Engineer: The target is an XRE family transcriptional regulator from Pseudomonadota: MNPIKAIRERLGVTQAELAQGMNCSQSNVSFYEKGQTVPPQAAKALIAFAAEREQVVTFDQIYADSTQPAA

The starting antibody Fv, numbered sequentially along each chain, is: VH: QITLKESGPTLVKPTQTLTLTCTFSGFNWDIDLVGISWIRQPPGKALEWLASIFRDGDKLNNPSLKSRLTVTKDTSKNQVVLTMTNMDPVDTATYYCAREFSSDDGYEAFDVWGQGTLVTVSS VL: DIQMTQSPSSLSTSVGDRVTITCRASQGINSRLAWYQQKPGKAPKLLIYAASTLQSGVASRFSGSGSGTDFTFTISSLQPEDVATYFCQQNFKEPHTFGQGTKLEIK

Here is the predicted structure of the unmutated complex.
């Protein structure tokens, strides 16, 4: 399972809700769930969004399926 | 060369269902992270986004039209199909398919458009 | 839905003139805005995305600026082939919405 999709399902939110929390479009979330590398600012926003819901999300979890995208 | 081409009926009666096909070439949906979108333009009016579909079957619909729209794909044929039910004269428009990309920084746009097909809904 | 309002609705000017078109969003969209050119009888063509990034293959006389709610599209020196309608479009939140367009003509 794509790591962004797995995180979203664990948080119990829709793509639209995640997009709002990440300050991006729902299309952006769909692209991330298909393997587009999450930009650093979006990754920070995802972590902050999860923290508001008392969930811990790490950069390692966001980039878990790929070691090449982040650098 | 990336191309998209719309095909389907040009005249539809009110209450009928419209089915349009977008045939694309010049990119590999299994490799390229892009979406295919349907966008329409009523005569003399602004463009209106209808729906988007992605390679894994994820779909987004314009909420104002959600109950009337179905978008599907057949990647073996390089096709995306739009179905729109209960057509009305206000749905008369040029219908485009377009490719949606996202930049490395997450900025989106429609970078390649089909030529469009005019669909007239005649009472 | 985010409303996109363009100004002016139409513009008639001379070859070589500087053209300025504005687009205002009903709420902040950061820099998630694209500009399209549509010539009569043709499909839209992407010119600019991310408010100011020129699409590959697009002439350098086209430029864009702005962020938040107020955006500007500029043609530095109008050419005869620039006769078209120009649309802005926001990509911040679905539904993606377009401005009503600015029809550009040459006197």
């Amino acid at each position: 399972m794509n790591p962004i999709k797995a995180i979203r399902e664990r948080l119990g939110v829709t793509q639209a809700e995640l997009a709002q929390g990440m300050n991006c479009s729902q299309s952006n979330v769909s692209f991330y769930e298909k393997g587009q590398t999450v930009p650093p600012q979006a990754a920070k926003a995802l972590i902050a969004f999860a923290a508001e819901r008392e969930q811990v999300v790490t950069f390692d979890q966001i980039y878990a399926d790929s070691t090449q995208p982040a650098a | 060369q990336i191309t998209l081409k719309e095909s389907g009926p040009t005249l539809v009666k009110p209450t009928q269902t419209l089915t349009l096909t977008c045939t694309f070439s010049g990119f590999n949906w299994d490799i390229d992270l892009v979406g295919i979108s349907w966008i329409r333009q009523p005569p003399g009016k602004a463009l209106e986004w209808l729906a988007s579909i992605f390679r894994d079957g994820d779909k987004l619909n314009n909420p104002s039209l959600k109950s009337r729209l179905t978008v599907t794909k057949d990647t073996s044929k390089n096709q995306v199909v739009l179905t729109m039910t209960n057509m009305d004269p206000v749905d008369t428009a040029t219908y485009y398919c377009a490719r949606e990309f996202s930049s490395d920084d997450g900025y989106e746009a429609f970078d390649v458009w089909g030529q469009g097909t005019l669909v007239t809904v005649s009472s | 839905d985010i409303q996109m309002t363009q100004s002016p609705s139409s513009l008639s000017t001379s070859v070589g003139d500087r053209v300025t078109i504005t687009c205002r969003a009903s709420q902040g969209i950061n820099s998630r805005l694209a500009w399209y050119q549509q010539k009569p009888g043709k499909a839209p063509k992407l010119l600019i995305y991310a408010a100011s990034t020129l699409q590959s293959g697009v002439a350098s006389r086209f430029s864009g600026s702005g962020s938040g709610t107020d955006f500007t599209f500029t043609i530095s020196s109008l050419q005869p082939e620039d006769v078209a309608t120009y649309f802005c479009q926001q990509n911040f939140k679905e539904p993606h919405t377009f401005g009503q367009g600015t029809k550009l003509e040459i006197k």

Analyst: All structures and effects on binding here are computed predictions, not measurements.

Engineer: Is heavy D104S something I'd regret ordering?

Analyst: Not really; predicted binding is about the same. Aspartate or serine, this CDR-H3 residue only grazes target P39, so there seems little to gain or lose. The starting design remains the incumbent.

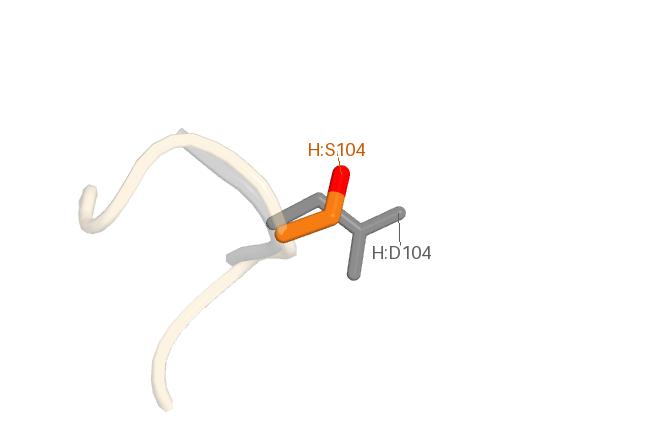
Heavy D104S, with the old side chain gray and the new one orange; target residues, blue in close-ups, are too distant to appear. The close-ups each come from a single predicted structure, whose polar contacts are dashed; the text goes by what most predictions agree on, which may be fewer bonds.

Engineer: Does heavy V34R hurt binding?

Analyst: Yes, it is predicted to hurt badly. The CDR-H1 valine just brushes target F31, and the arginine candidate cannot be placed reliably. A long, charged side chain may not fit there.

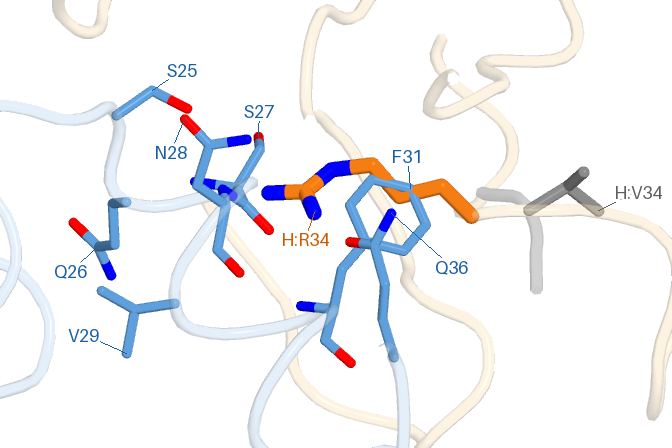
Heavy V34R laid onto the incumbent's pose, near target S27, N28, F31 and Q36.

Engineer: Is light N91S predicted to improve on the incumbent?

Analyst: No, it comes out roughly equal and is not kept. Both side chains at this CDR-L3 position make only marginal contact with target S25.

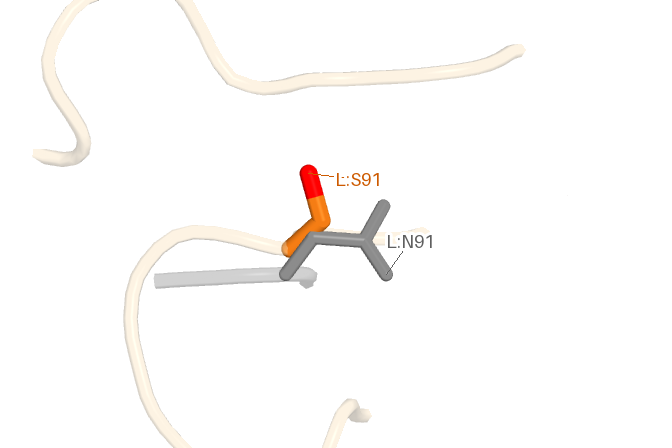
Light N91S, with no target residue near enough to draw.

Engineer: Would I regret ordering light H96F?

Analyst: No, it improves predicted binding and joins the incumbent. The CDR-L3 histidine hardly reaches target S27, whereas phenylalanine rests against target S25. Target S27 also gains a hydrogen bond from heavy E108 and loses one from light E94. The nonpolar ring probably fills this space more snugly.

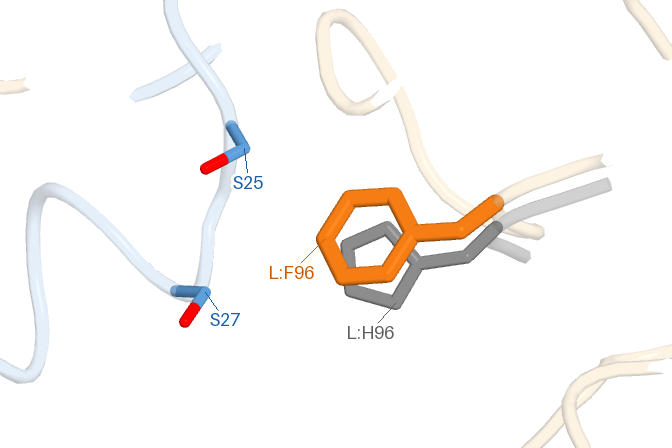
Light H96F beside target S25 and S27.

Engineer: Does heavy L60F hurt binding?

Analyst: No, modelled binding is essentially unchanged, so leucine stays. In CDR-H2 it lies against target Q26 and S27, while phenylalanine covers target Q15, Q26 and S30. That looks like an even trade of packing surfaces.

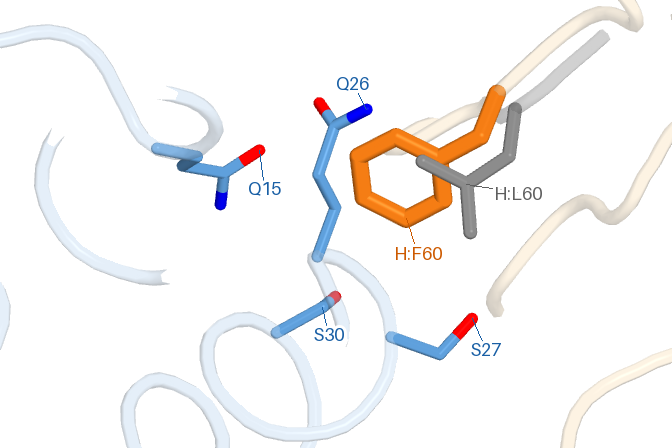
Heavy L60F with target Q15, Q26, S27 and S30.

Engineer: Is light N91Y expected to be an improvement?

Analyst: No, a large predicted step backward. Asparagine only skims target S25, and with tyrosine no dependable complex emerges. Since serine is tolerated, the ring is probably too bulky.

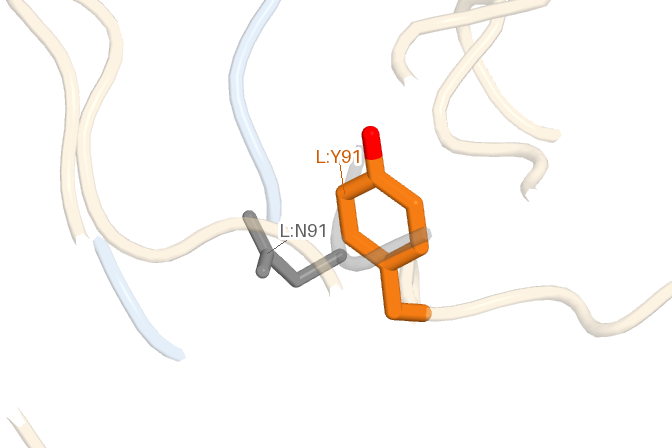
Light N91Y, with no target residue within drawing range.

Engineer: Is heavy D56Y + heavy E108K an order I'd regret?

Analyst: Probably; predicted binding gets far worse, and the binding geometry is uncertain. In the incumbent, heavy D56 in CDR-H2 forms a salt bridge with target K34, and heavy E108 in CDR-H3 hydrogen-bonds to target S25 and S27. Losing the bridge or reversing the charge could each be costly, but this pair cannot separate them.

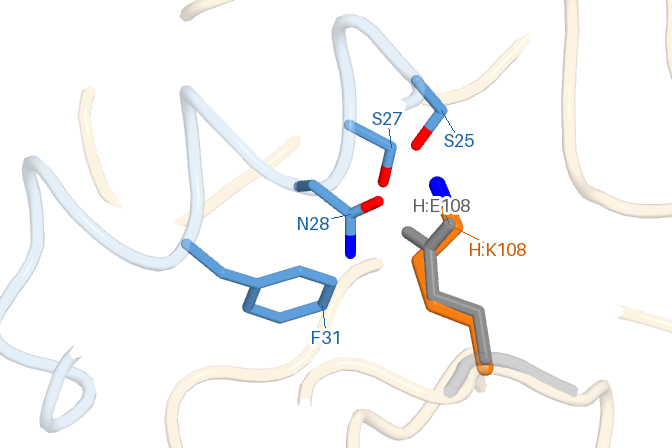
Heavy E108K laid onto the incumbent's pose, with target S25, S27, N28 and F31.

Engineer: Does heavy E108S hurt binding?

Analyst: No, computed binding hardly moves, and glutamate stays. Serine gives up the hydrogen bonds to target S25 and S27 and merely brushes target N28. Light E94 regains its bond to target S27, perhaps compensating. So losing this glutamate seems insufficient to explain the previous result.

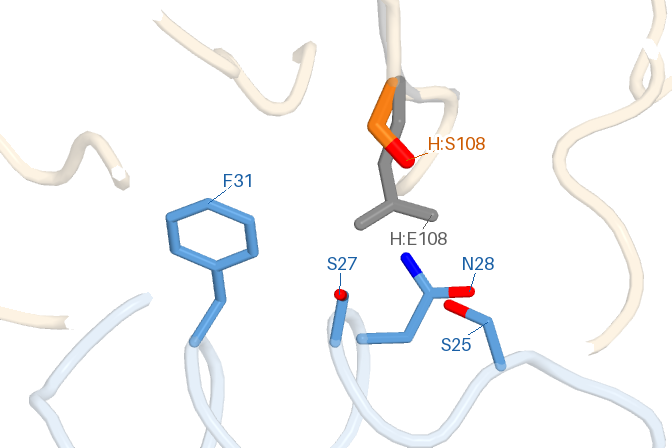
Heavy E108S near target S25, S27, N28 and F31.

Engineer: Is light N91S predicted to improve on the present incumbent?

Analyst: Yes, this time it is a predicted improvement, and it is kept. Either residue still only grazes target S25, so the contacts don't explain the gain. The background now includes light F96, which suggests the smaller serine suits the loop once that ring is present.

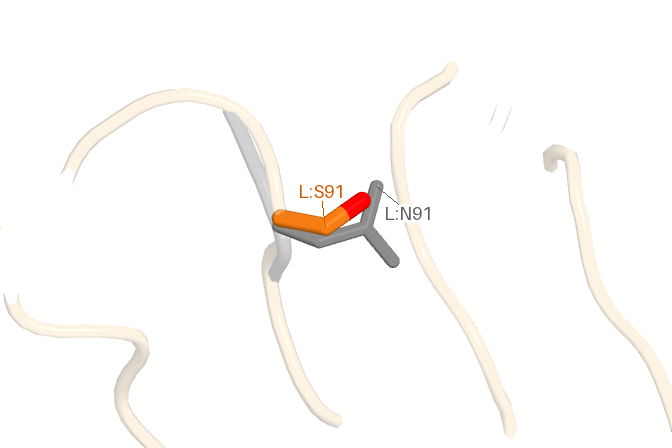
Light N91S, with no target residue close enough to show.

Engineer: Would I regret heavy E100P + light S91G?

Analyst: Probably; expected binding falls sharply, with no trustworthy placement. Heavy E100 in CDR-H3 hydrogen-bonds to target S27 and leans on target F31, while light S91 scarcely meets target S25. Proline restricts a backbone and glycine loosens one, so either might disturb its loop.

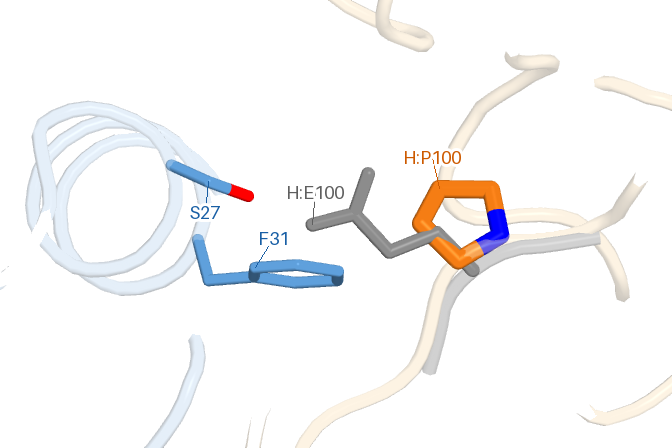
Heavy E100P laid onto the incumbent's pose, beside target S27 and F31.

Engineer: Does heavy E100A hurt binding?

Analyst: No, predicted binding is essentially unchanged, and the incumbent stands. Alanine loses the bond to target S27 and most contact with target F31. Heavy S102 gains a backbone hydrogen bond to target Q36, while heavy E108 loses one to the backbone of target N28. Glutamate looks dispensable here, pointing to proline, glycine or both in the previous candidate.

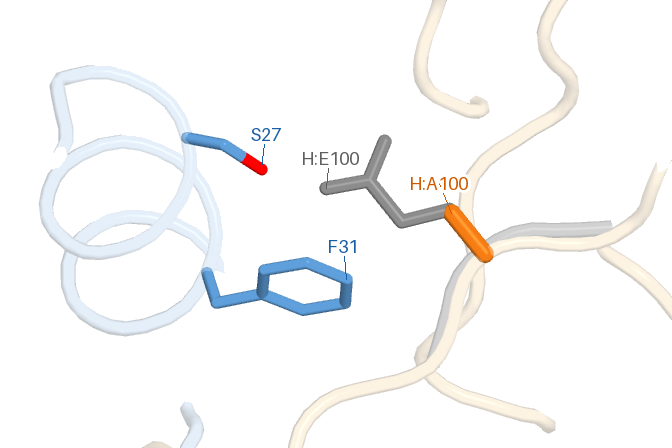
Heavy E100A beside target S27 and F31.

Engineer: Is heavy R55G predicted to be an improvement?

Analyst: No, it is modelled as a step backward. This CDR-H2 arginine hydrogen-bonds to the backbone of target K34; glycine makes no lasting contact. That loss, or a floppier loop, may outweigh the backbone bond heavy S102 gains to target Q36.

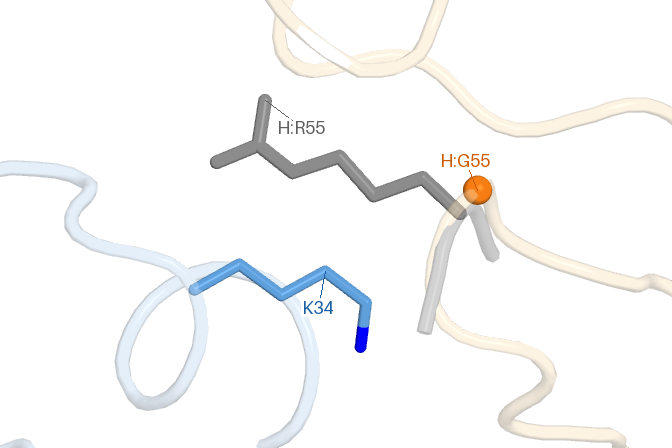
Heavy R55G beside target K34.

Engineer: Is heavy F101T something I'd regret?

Analyst: Not really; computed binding is level, and phenylalanine stays. Both residues sit in CDR-H3 at the fringe of target F31, so the binder's ring apparently adds little.

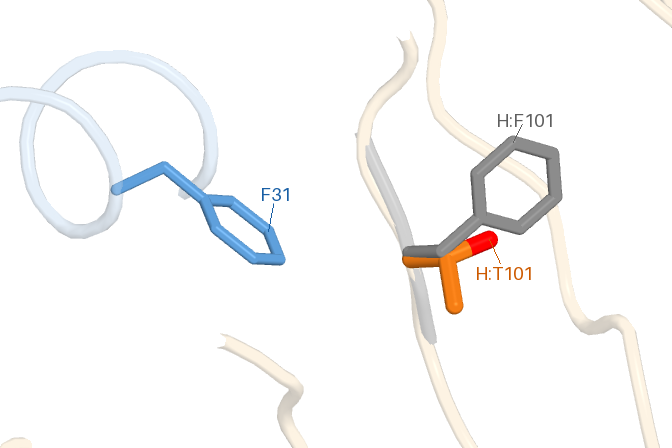
Heavy F101T near target F31.

Engineer: Does heavy G35L + heavy Y107F hurt binding?

Analyst: No, it is predicted to help, and both edits are kept. In CDR-H1, leucine packs against target F31, which glycine hardly reaches. Heavy 107 in CDR-H3 has no stable target contact either way. Hydrogen bonds appear from heavy E108 to target N28 and from light E94 to target S27. Heavy R55 loses its bond to the target K34 backbone, and heavy D58 loses both its bond to target Q15 and its like-charge proximity to target E33. Covering the aromatic ring is a plausible cause, but neither edit is tested alone.

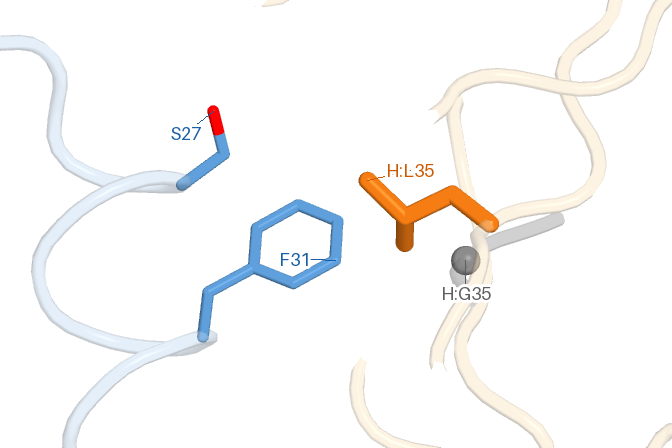
Heavy G35L with target S27 and F31.

Engineer: Is heavy D58K expected to beat the incumbent?

Analyst: No, predicted binding is far worse, with no reliable arrangement of the complex. This CDR-H2 aspartate lies against target K34 and forms a salt bridge with it. Lysine likely turns that attraction into repulsion.

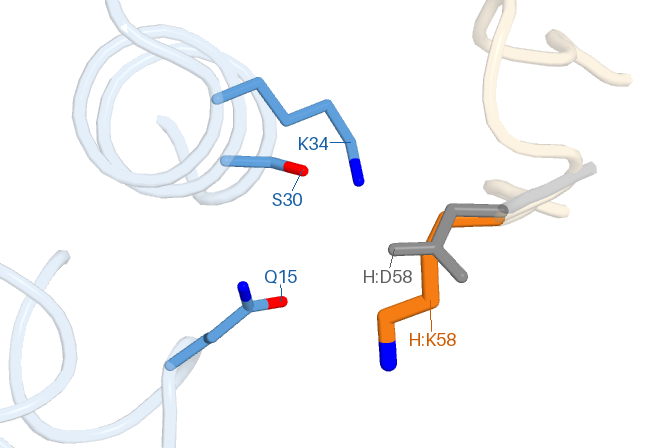
Heavy D58K laid onto the incumbent's pose, with target Q15, S30 and K34.

Engineer: Would I regret ordering heavy D104T?

Analyst: Not really; modelled binding is about the same, so aspartate stays. It skims target Q36 and P39, and threonine adds only a faint touch on target T37. As with serine, the position seems too peripheral to matter.

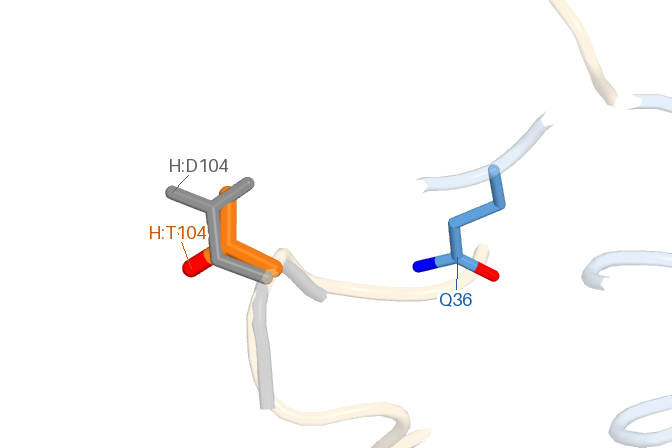
Heavy D104T near target Q36.

Engineer: Which design is best overall?

Analyst: The one carrying heavy G35L + heavy Y107F + light N91S + light H96F. It is predicted to bind far better than the start, with a confidently modelled interface: VH: QITLKESGPTLVKPTQTLTLTCTFSGFNWDIDLVLISWIRQPPGKALEWLASIFRDGDKLNNPSLKSRLTVTKDTSKNQVVLTMTNMDPVDTATYYCAREFSSDDGFEAFDVWGQGTLVTVSS VL: DIQMTQSPSSLSTSVGDRVTITCRASQGINSRLAWYQQKPGKAPKLLIYAASTLQSGVASRFSGSGSGTDFTFTISSLQPEDVATYFCQQSFKEPFTFGQGTKLEIK

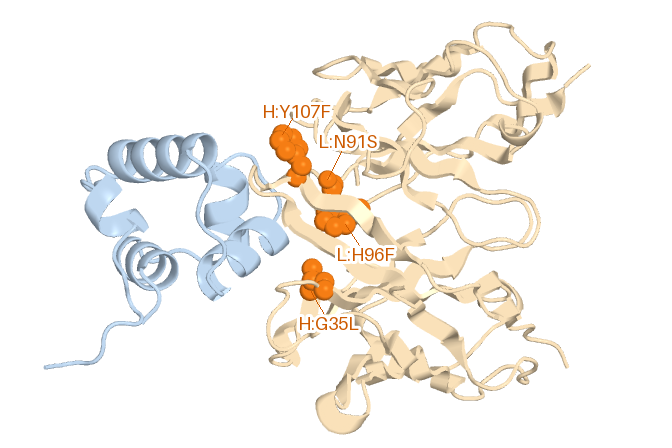
The final complex, target pale blue and binder pale orange, with side chains that differ from the start as orange spheres.

Engineer: What does this target want from a binder?

Analyst: The predictions favor nonpolar side chains around target F31, supplied by heavy L33, L35 and F54, and acidic ones at heavy 56 and 58 facing target K34. Along target S25 to N28, they favor phenylalanine at light 96, paired with a small serine at light 91, amid hydrogen-bonding partners such as light R32, light E94 and heavy E108. Heavy S102 and the backbone of heavy S103 hold target Q36.

Not every contact appears essential: heavy 100 accepts alanine and heavy 108 serine, and the edits at heavy 60, 101 and 104 change little. The predictions argue against arginine at heavy 34, glycine at heavy 55, positive charge at heavy 58 and a bulky ring at light 91. They also disfavor heavy D56Y + heavy E108K and heavy E100P + light S91G, though that evidence covers only the pairs.